Client: An aspartate near the end of my target, a nucleotidyltransferase domain-containing protein from unclassified Nitrospira, meets several parts of my nanobody at once.

The target sequence is: MATPVTTTVDRARLTAIADRLRRDYGAARIILFGSAARDMVTAHSDIDLLVIAETRERFYERAASVLRTVRELSYGLPLAPIVLTAKELQARLDRGDQFMAEVVGTGVDL

The starting nanobody is: QVQLQESGGGLVQAGGSLRLSCAASGSSISTYAVGWYRQAPGKQREFVAISRGEIILYAGSVKGRFTISRDNAKNTVYLQMNSLEPEDTAVYYCNVNRVFQRYWGQGTQVTVSA

Predicted complex (target, then binder):
Amino acid sequence: MATPVTTTVDRARLTAIADRLRRDYGAARIILFGSAARDMVTAHSDIDLLVIAETRERFYERAASVLRTVRELSYGLPLAPIVLTAKELQARLDRGDQFMAEVVGTGVDL
Amino acid sequence: QVQLQESGGGLVQAGGSLRLSCAASGSSISTYAVGWYRQAPGKQREFVAISRGEIILYAGSVKGRFTISRDNAKNTVYLQMNSLEPEDTAVYYCNVNRVFQRYWGQGTQVTVSA
Repeated sequence: MATPVTTTVDRARLTAIADRLRRDYGAARIILFGSAARDMVTAHSDIDLLVIAETRERFYERAASVLRTVRELSYGLPLAPIVLTAKELQARLDRGDQFMAEVVGTGVDL
Repeated sequence: QVQLQESGGGLVQAGGSLRLSCAASGSSISTYAVGWYRQAPGKQREFVAISRGEIILYAGSVKGRFTISRDNAKNTVYLQMNSLEPEDTAVYYCNVNRVFQRYWGQGTQVTVSA
């Protein structure tokens, strides 16, 4: 019996991931964007997260840290985190970064 | 379910100020991200200011001139707009969102004359 592939992201699972990031990574805000925010996820879609957190890690190290933090909750989900401090994000918005403006403007807070 | 109603728009001369209000009903918005957006004629809707917890973000074009705030006891969101410019002319929309729940107001017109 063939069951249709769901295109709806598991909301409870994403909430649990966001809660873990707040608790254990120190995230202040987690924003879901891209296809998952529009409820248009396919079997091949990434789950795009903007994580706003105070961190001293270098930019390229942060995604791995987020993924380690939520490994047990995110098994099998193709998470694609971008991690910025609030100051870094505002600086991008100050310079007219249209991608970040779209993420902030159209994304869903978890 | 949340219902939103904006008010406080109008016509103002450049350099002037306005304060927009967004009254929410139906449910408390204390746990929602709250924001203001605007749409000028012929342009896409753009974010203006967003607030959740201690994180407040502004579009670069309004930073330093506009201030978002909220009063959770009144279930109301505000946008204080100072040093208004003709380029700020738009319909301003209030928005609240939380985990796949997104609600919009009907909008209030702000017109800034030279």

How do they fit together?

Consultant: That target residue is Asp109, in a loop contacted by the binder's CDR2 and CDR3. CDR2 and the framework also cover a target helical patch around Leu93 and Val104. Numbering runs sequentially along each chain, without an antibody scheme. All structures and outcomes here are computed, and none is confirmed by experiment. Each trial is compared with the template, the best design so far. Substitutions are always in the binder, and the partners I name for them belong to the target.

Client: The first trial is V99L in CDR3. Val99 forms a backbone-to-backbone hydrogen bond with the target's Asp109 and rests against Leu110. What does a longer side chain do?

Consultant: Predicted binding is reduced, and the variant has no reliable placement on the target. Leucine keeps the same backbone groups and hydrophobic character, so the contacts offer no clear explanation.

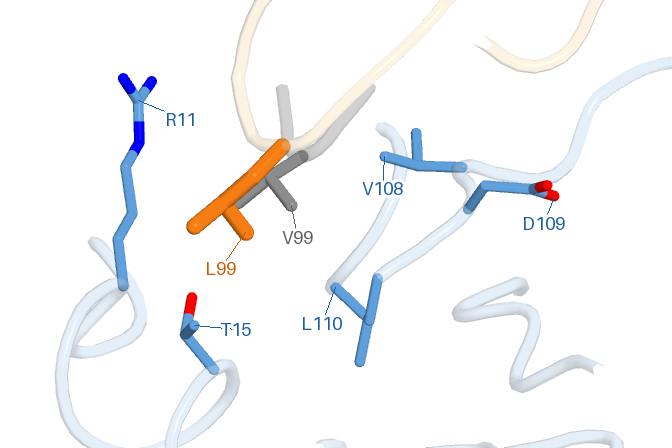
V99L overlaid on the template's pose near Asp109 and Leu110, with the old side chain gray, the new one orange and target residues blue. In every panel, a dashed line is a polar contact in that particular model; only those that persist from model to model count as bonds in the text.

Client: What about R52K with R102Y? Arg52 in CDR2 lies against the target's Arg29 and forms a salt bridge with Asp109. Arg102 in CDR3 hydrogen-bonds to the backbone of Gly105, Thr106 and Gly107.

Consultant: Together they greatly reduce predicted binding, leaving the pose uncertain. Lysine keeps the charge, but tyrosine cannot reproduce arginine's spread of hydrogen-bond donors. That may matter, though either substitution could be responsible.

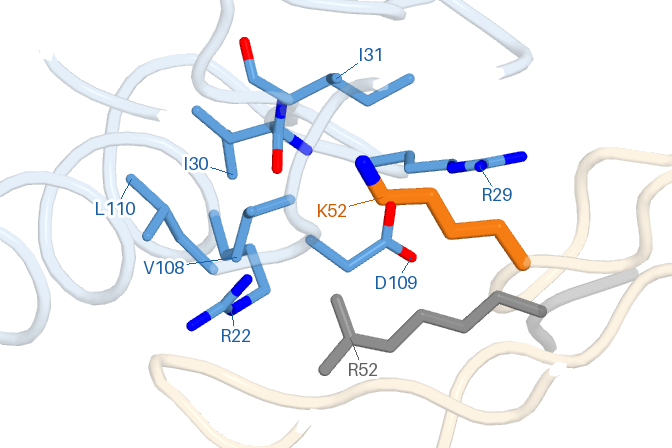
R52K overlaid on the template's pose near target Arg29 and Asp109.

Client: Next come V99T and F100L. Val99 touches the target's Asp109 and Leu110, while Phe100 sits against Arg11, Leu14 and Leu32.

Consultant: This pair reduces predicted binding, and no dependable pose emerges. Threonine adds polarity beside a leucine, and losing the ring shrinks the hydrophobic surface, so both plausibly weaken the packing.

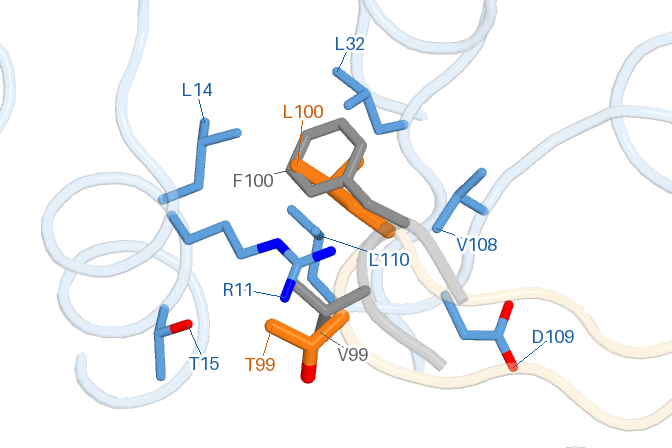
V99T and F100L near target Arg11, Leu14, Leu32 and Leu110.

Client: And L57R with N97Y? Leu57 in CDR2 nestles among the target's Leu89, Gln90, Leu93 and Val104. Asn97 in CDR3 hydrogen-bonds to the Asp109 backbone.

Consultant: Predicted binding is reduced, with the binder's position unresolved. A charge in that largely hydrophobic patch could be costly, as could a bulky ring replacing a small amide.

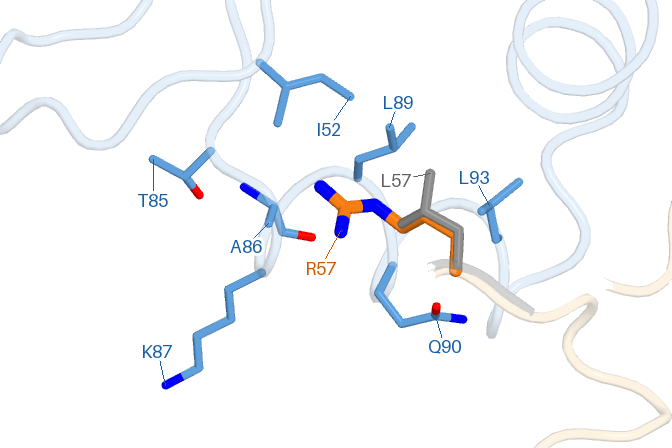
L57R overlaid on the template's pose near target Leu89, Gln90 and Leu93.

Client: Suppose Y58F accompanies N97K. Tyr58 in CDR2 bonds through its backbone to the target's Gln90, and Asn97 has its bond to Asp109.

Consultant: The result is a large reduction in predicted binding and no trustworthy pose. Phenylalanine retains the backbone, so I suspect lysine is too long to replace the asparagine's bond, but the two are not separated.

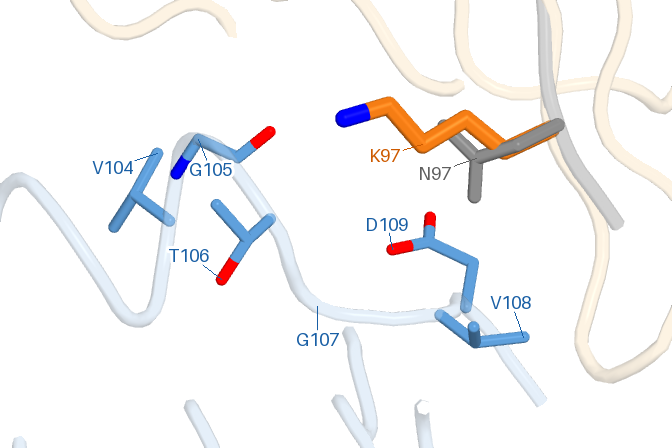
N97K overlaid on the template's pose beside the target segment from Val104 to Asp109.

Client: How does I50W fare alone? Ile50 in CDR2 touches the target's Val104.

Consultant: It reduces predicted binding, and the complex no longer settles convincingly. The space beside Val104 may accommodate isoleucine but not tryptophan's double ring.

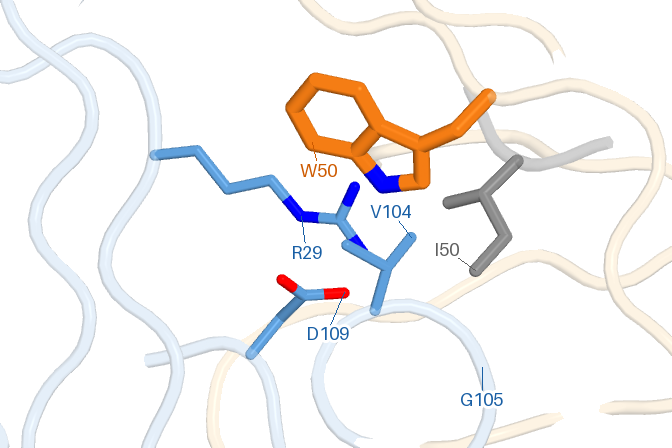
I50W near target Val104 and Gly105.

Client: Then Y58D, where the tyrosine's contact is that backbone bond to the target's Gln90?

Consultant: Predicted binding is reduced here, without a credible pose. Aspartate could make the same bond, so the contacts don't explain it. The ring may help support the binder's own structure.

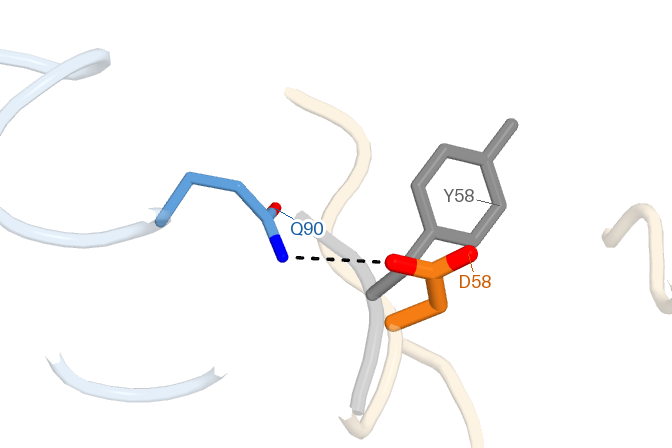
Y58D beside target Gln90.

Client: What happens with R52L? It replaces the arginine that touches the target's Arg29 and pairs with Asp109.

Consultant: Predicted binding is greatly improved, and this becomes the template. Leu52 packs against both residues, and its backbone hydrogen-bonds to Arg29. Elsewhere, the binder's Phe100 gains contact with Val108, while Arg102 loses its Gly105 bond and its packing on Thr106. My inference is that the salt bridge comes at the price of holding a positive charge beside Arg29, whereas leucine covers the spot without repulsion.

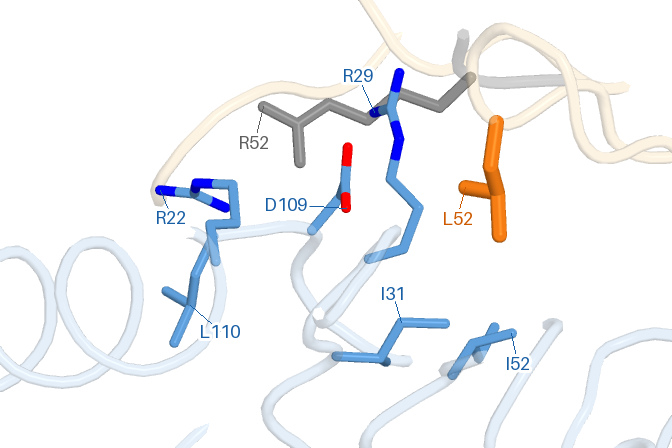
R52L near target Arg29, Ile31 and Asp109.

Client: On that template, consider L57I with R98I. Leu57 contacts the target's Leu89, Gln90, Leu93 and Val104, while Arg98 in CDR3 only grazes Asp109.

Consultant: They reduce predicted binding sharply. Ile57 keeps just Leu89 and Leu93, and Ile98 makes no lasting contact. The binder's Ala33 and Leu52 also slip off Asp109, and Phe47 off Gly105. Isoleucine's earlier branching may fit the patch poorly, although position 98 could contribute.

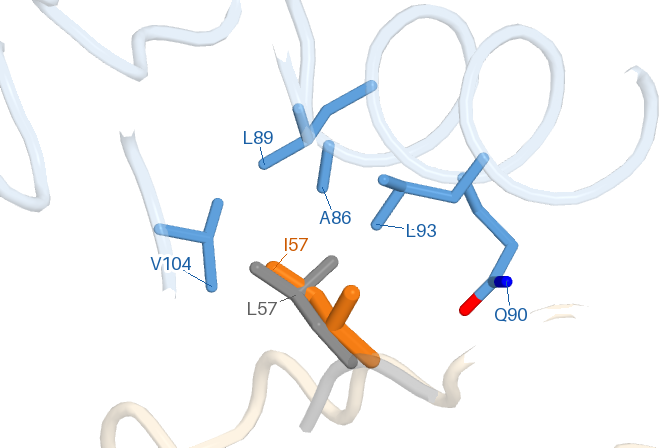
L57I near target Leu89, Gln90, Leu93 and Val104.

Client: What of L52D with R98K? Leu52 lies against the target's Arg29 and Asp109, and Arg98 brushes the latter.

Consultant: Predicted binding is much reduced. Asp52 forms a salt bridge with Arg29 but sits close to the like-charged Asp109, and Lys98 holds no steady contact. The binder's Ala33, Ile55 and Phe100 each lose some packing too. With the caveat that two residues change, either charge at position 52 seems to meet a repelling neighbour.

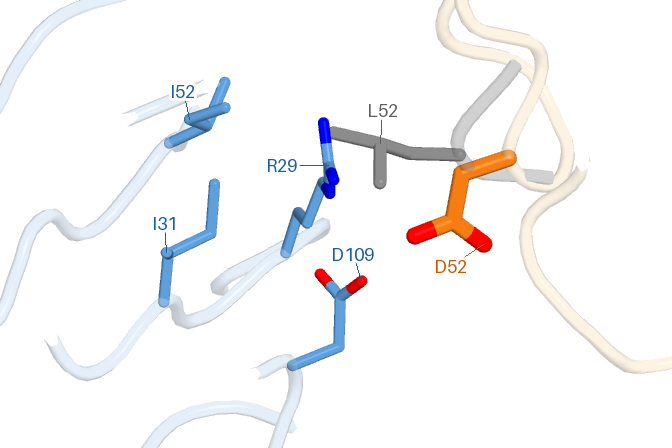
L52D near target Arg29 and Asp109.

Client: And Q101E? Gln101 in CDR3 has no persistent contact with the target.

Consultant: Predicted binding is essentially unchanged, and the template stays. Glutamate also remains clear of the target, so its charge probably has little to act on.

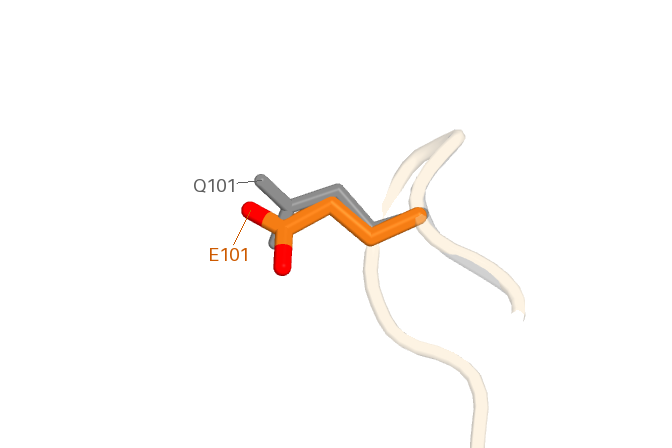
Q101E, with no target residue close enough to be drawn.

Client: Now G53Y with L57F, both in CDR2. Gly53 just skims the target's Arg29, and Leu57 occupies the helical patch.

Consultant: A large reduction in predicted binding follows. Tyr53 finds no stable partner. Phe57 reaches Ile52 and Ala86 but gives up Val104, while the binder's Ala33 and Leu52 lose Asp109, and Ile55 loses Arg29. Either ring might displace the loop, so touching more residues need not mean fitting better.

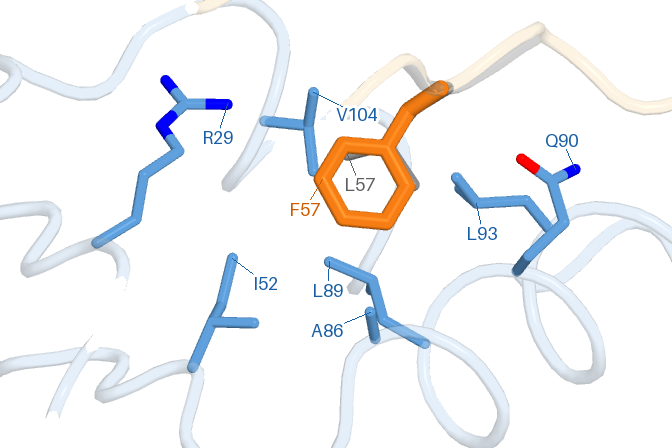
L57F near target Ile52, Ala86, Leu93 and Val104.

Client: What about V34A with V99L? Val34 in CDR1 has no steady target contact, and Val99 meets the target's Asp109 and Leu110.

Consultant: Predicted binding is improved, making this the new template. Ala34 stays off the target, and Leu99 keeps both of valine's contacts. The binder's Leu52 gains Ile31 and Arg102 regains packing on Thr106, while Ile55 leaves Arg29. V99L alone reduces predicted binding in the starting design, so context appears to matter. Ala34 might let the loops settle differently, or Leu52 might change what fits, but neither new substitution earns the credit alone.

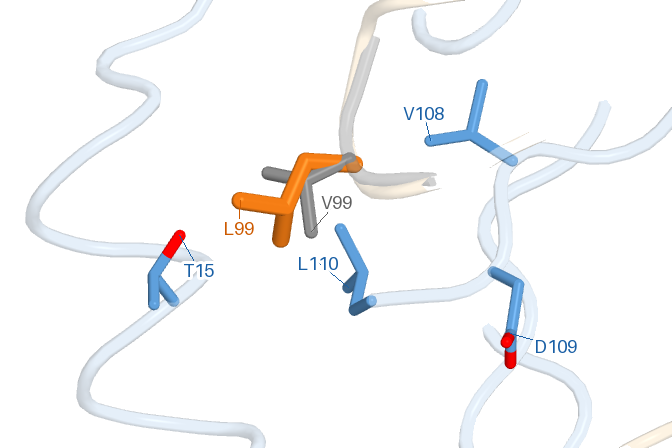
V99L near target Val108, Asp109 and Leu110.

Client: From there, take R98G with R102Y. Arg98 is marginally in touch with the target's Asp109. Arg102 rests on Thr106 and bonds to the backbone of Thr106 and Gly107.

Consultant: Predicted binding is heavily reduced. Gly98 still grazes Asp109, and Tyr102 packs against Thr106 and Val108 without the hydrogen bonds. The binder's Phe100 picks up Leu14, but Leu99 loses both Asp109 and Leo110's neighbouring hydrophobic contact. Lost donors, glycine's flexibility or both may loosen CDR3.

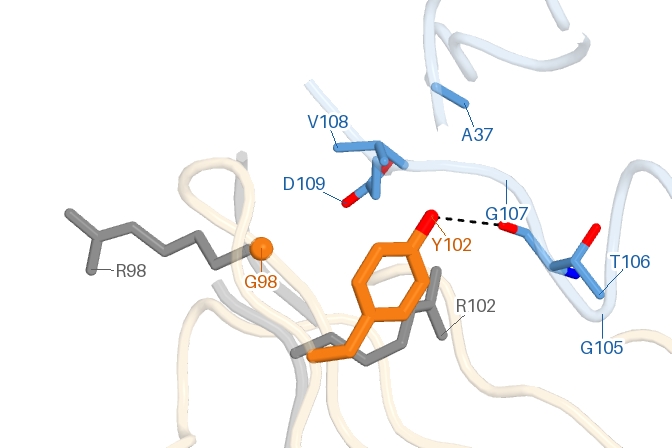
R98G and R102Y near target Thr106, Gly107, Val108 and Asp109.

Client: How about L57F with F100L? Leu57 fills the helical patch, and Phe100 now contacts the target's Arg11, Leu32, Val108 and Leu110.

Consultant: The exchange greatly reduces predicted binding. Phe57 again trades Val104 for Ile52 and Ala86, Leu100 retains only Arg11, and the binder's Arg102 stops packing on Thr106. Leucine looks too small to span the surface at position 100, and the ring at 57 may add to the cost.

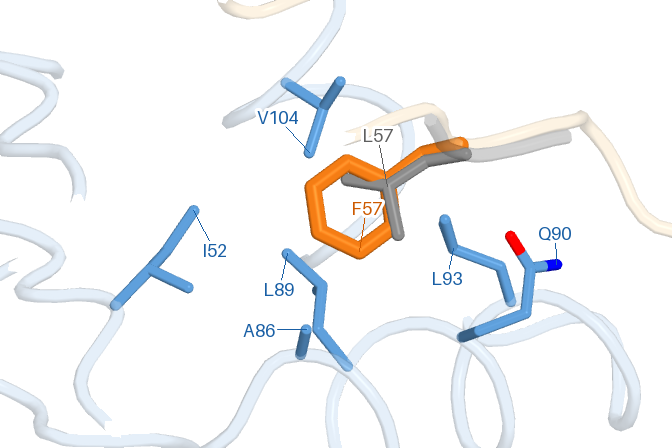
L57F near target Ile52, Ala86, Leu89 and Val104.

Client: And Y58E with L99V? Tyr58 has its backbone bond to the target's Gln90, while Leu99 bonds to Asp109 and touches Leu110.

Consultant: Those reduce predicted binding. Both backbone bonds survive, but Val99 falls short of Leu110. The binder's Leu52 also loses Ile31, and Leu57 and Lys63 lose Gln90. Leucine's reach may help in this template, though an acid at 58 is unfavorable in the earlier trial and could explain the result.

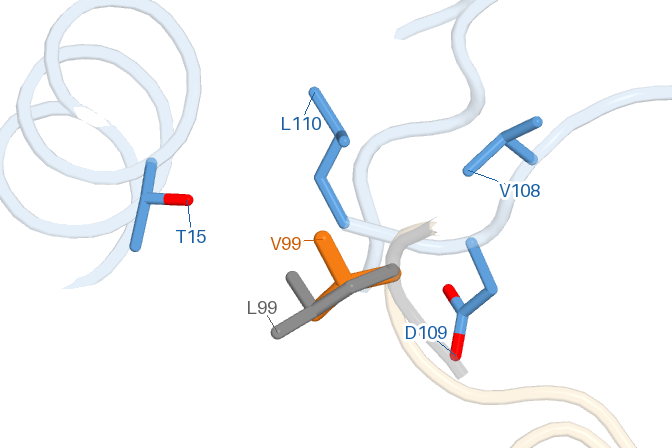
L99V near target Asp109 and Leu110.

Client: What do N97L and R102V do? Asn97 bonds to the target's backbone at Asp109, and Arg102 at Thr106 and Gly107.

Consultant: Predicted binding is severely reduced, and the pose is in doubt. Neither new side chain can hydrogen-bond, which probably leaves that stretch of target backbone without its partners.

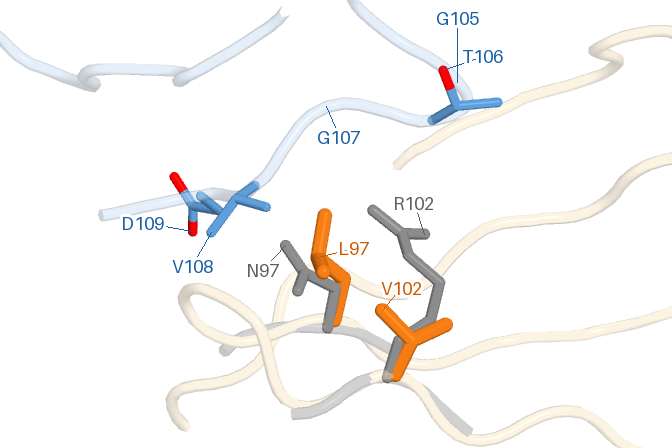
N97L and R102V overlaid on the template's pose near target Thr106, Gly107 and Asp109.

Client: Then there is L57R with L99R. Leu57 sits among the target's Leu89, Gln90, Leu93 and Val104, and Leu99 against Asp109 and Leu110.

Consultant: They leave predicted binding far reduced, with no convincing arrangement of the complex. Both put a long, charged side chain against hydrophobic residues, a likely mismatch at either position.

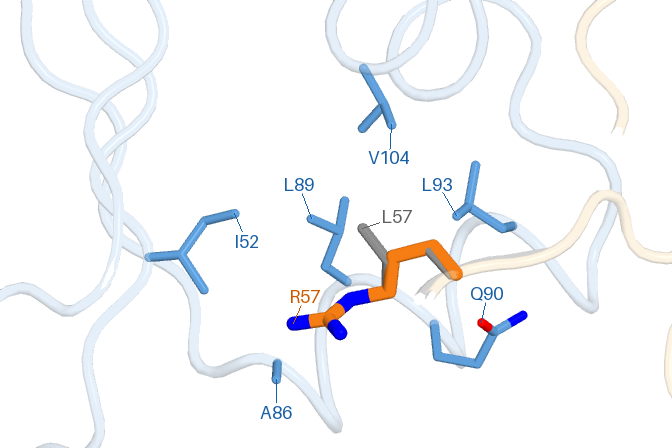
L57R overlaid on the template's pose near target Leu89, Leu93 and Val104.

Client: Which design comes out best overall?

Consultant: The one carrying V34A, R52L and V99L. Its predicted binding is greatly improved over the start, and its modelled interface is confident.

Its sequence is: QVQLQESGGGLVQAGGSLRLSCAASGSSISTYAAGWYRQAPGKQREFVAISLGEIILYAGSVKGRFTISRDNAKNTVYLQMNSLEPEDTAVYYCNVNRLFQRYWGQGTQVTVSA

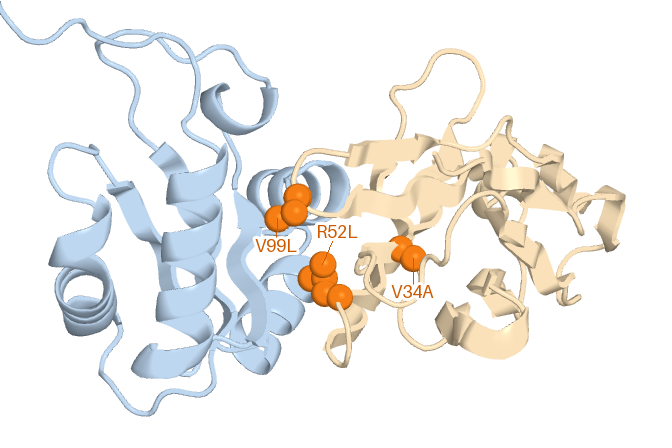
The final complex, with the target pale blue, the binder pale orange and side chains that differ from the start as orange spheres.

Client: So what does this target want from a binder?

Consultant: The predictions favor an uncharged, hydrophobic side chain at binder position 52, beside the target's Arg29, Ile31 and Asp109. That is the clearest lesson, since a single substitution shows it. On the helical patch, they favor aliphatic Ile50 and Leu57, with Tyr58 retained. The framework contributes as well, with Tyr37 bonding to the target's Gly105, Phe47 covering Leu93 and Val104, and Lys63 pairing with Asp94.

In CDR3, they favor Asn97 and Arg102 as hydrogen-bond partners for the target loop's backbone, and Phe100 as a broad hydrophobic cover. Leu99 suits Leu110 in the company of Ala34 and Leu52, while position 101 tolerates glutamate.

The predictions argue against tryptophan at 50, an acid at 58 and a charge at 52. Less certainly, because the evidence comes from paired substitutions, they disfavor charge or altered shape at 57, polarity at 99, a smaller side chain at 100, and losing the hydrogen bonds at 97 and 102.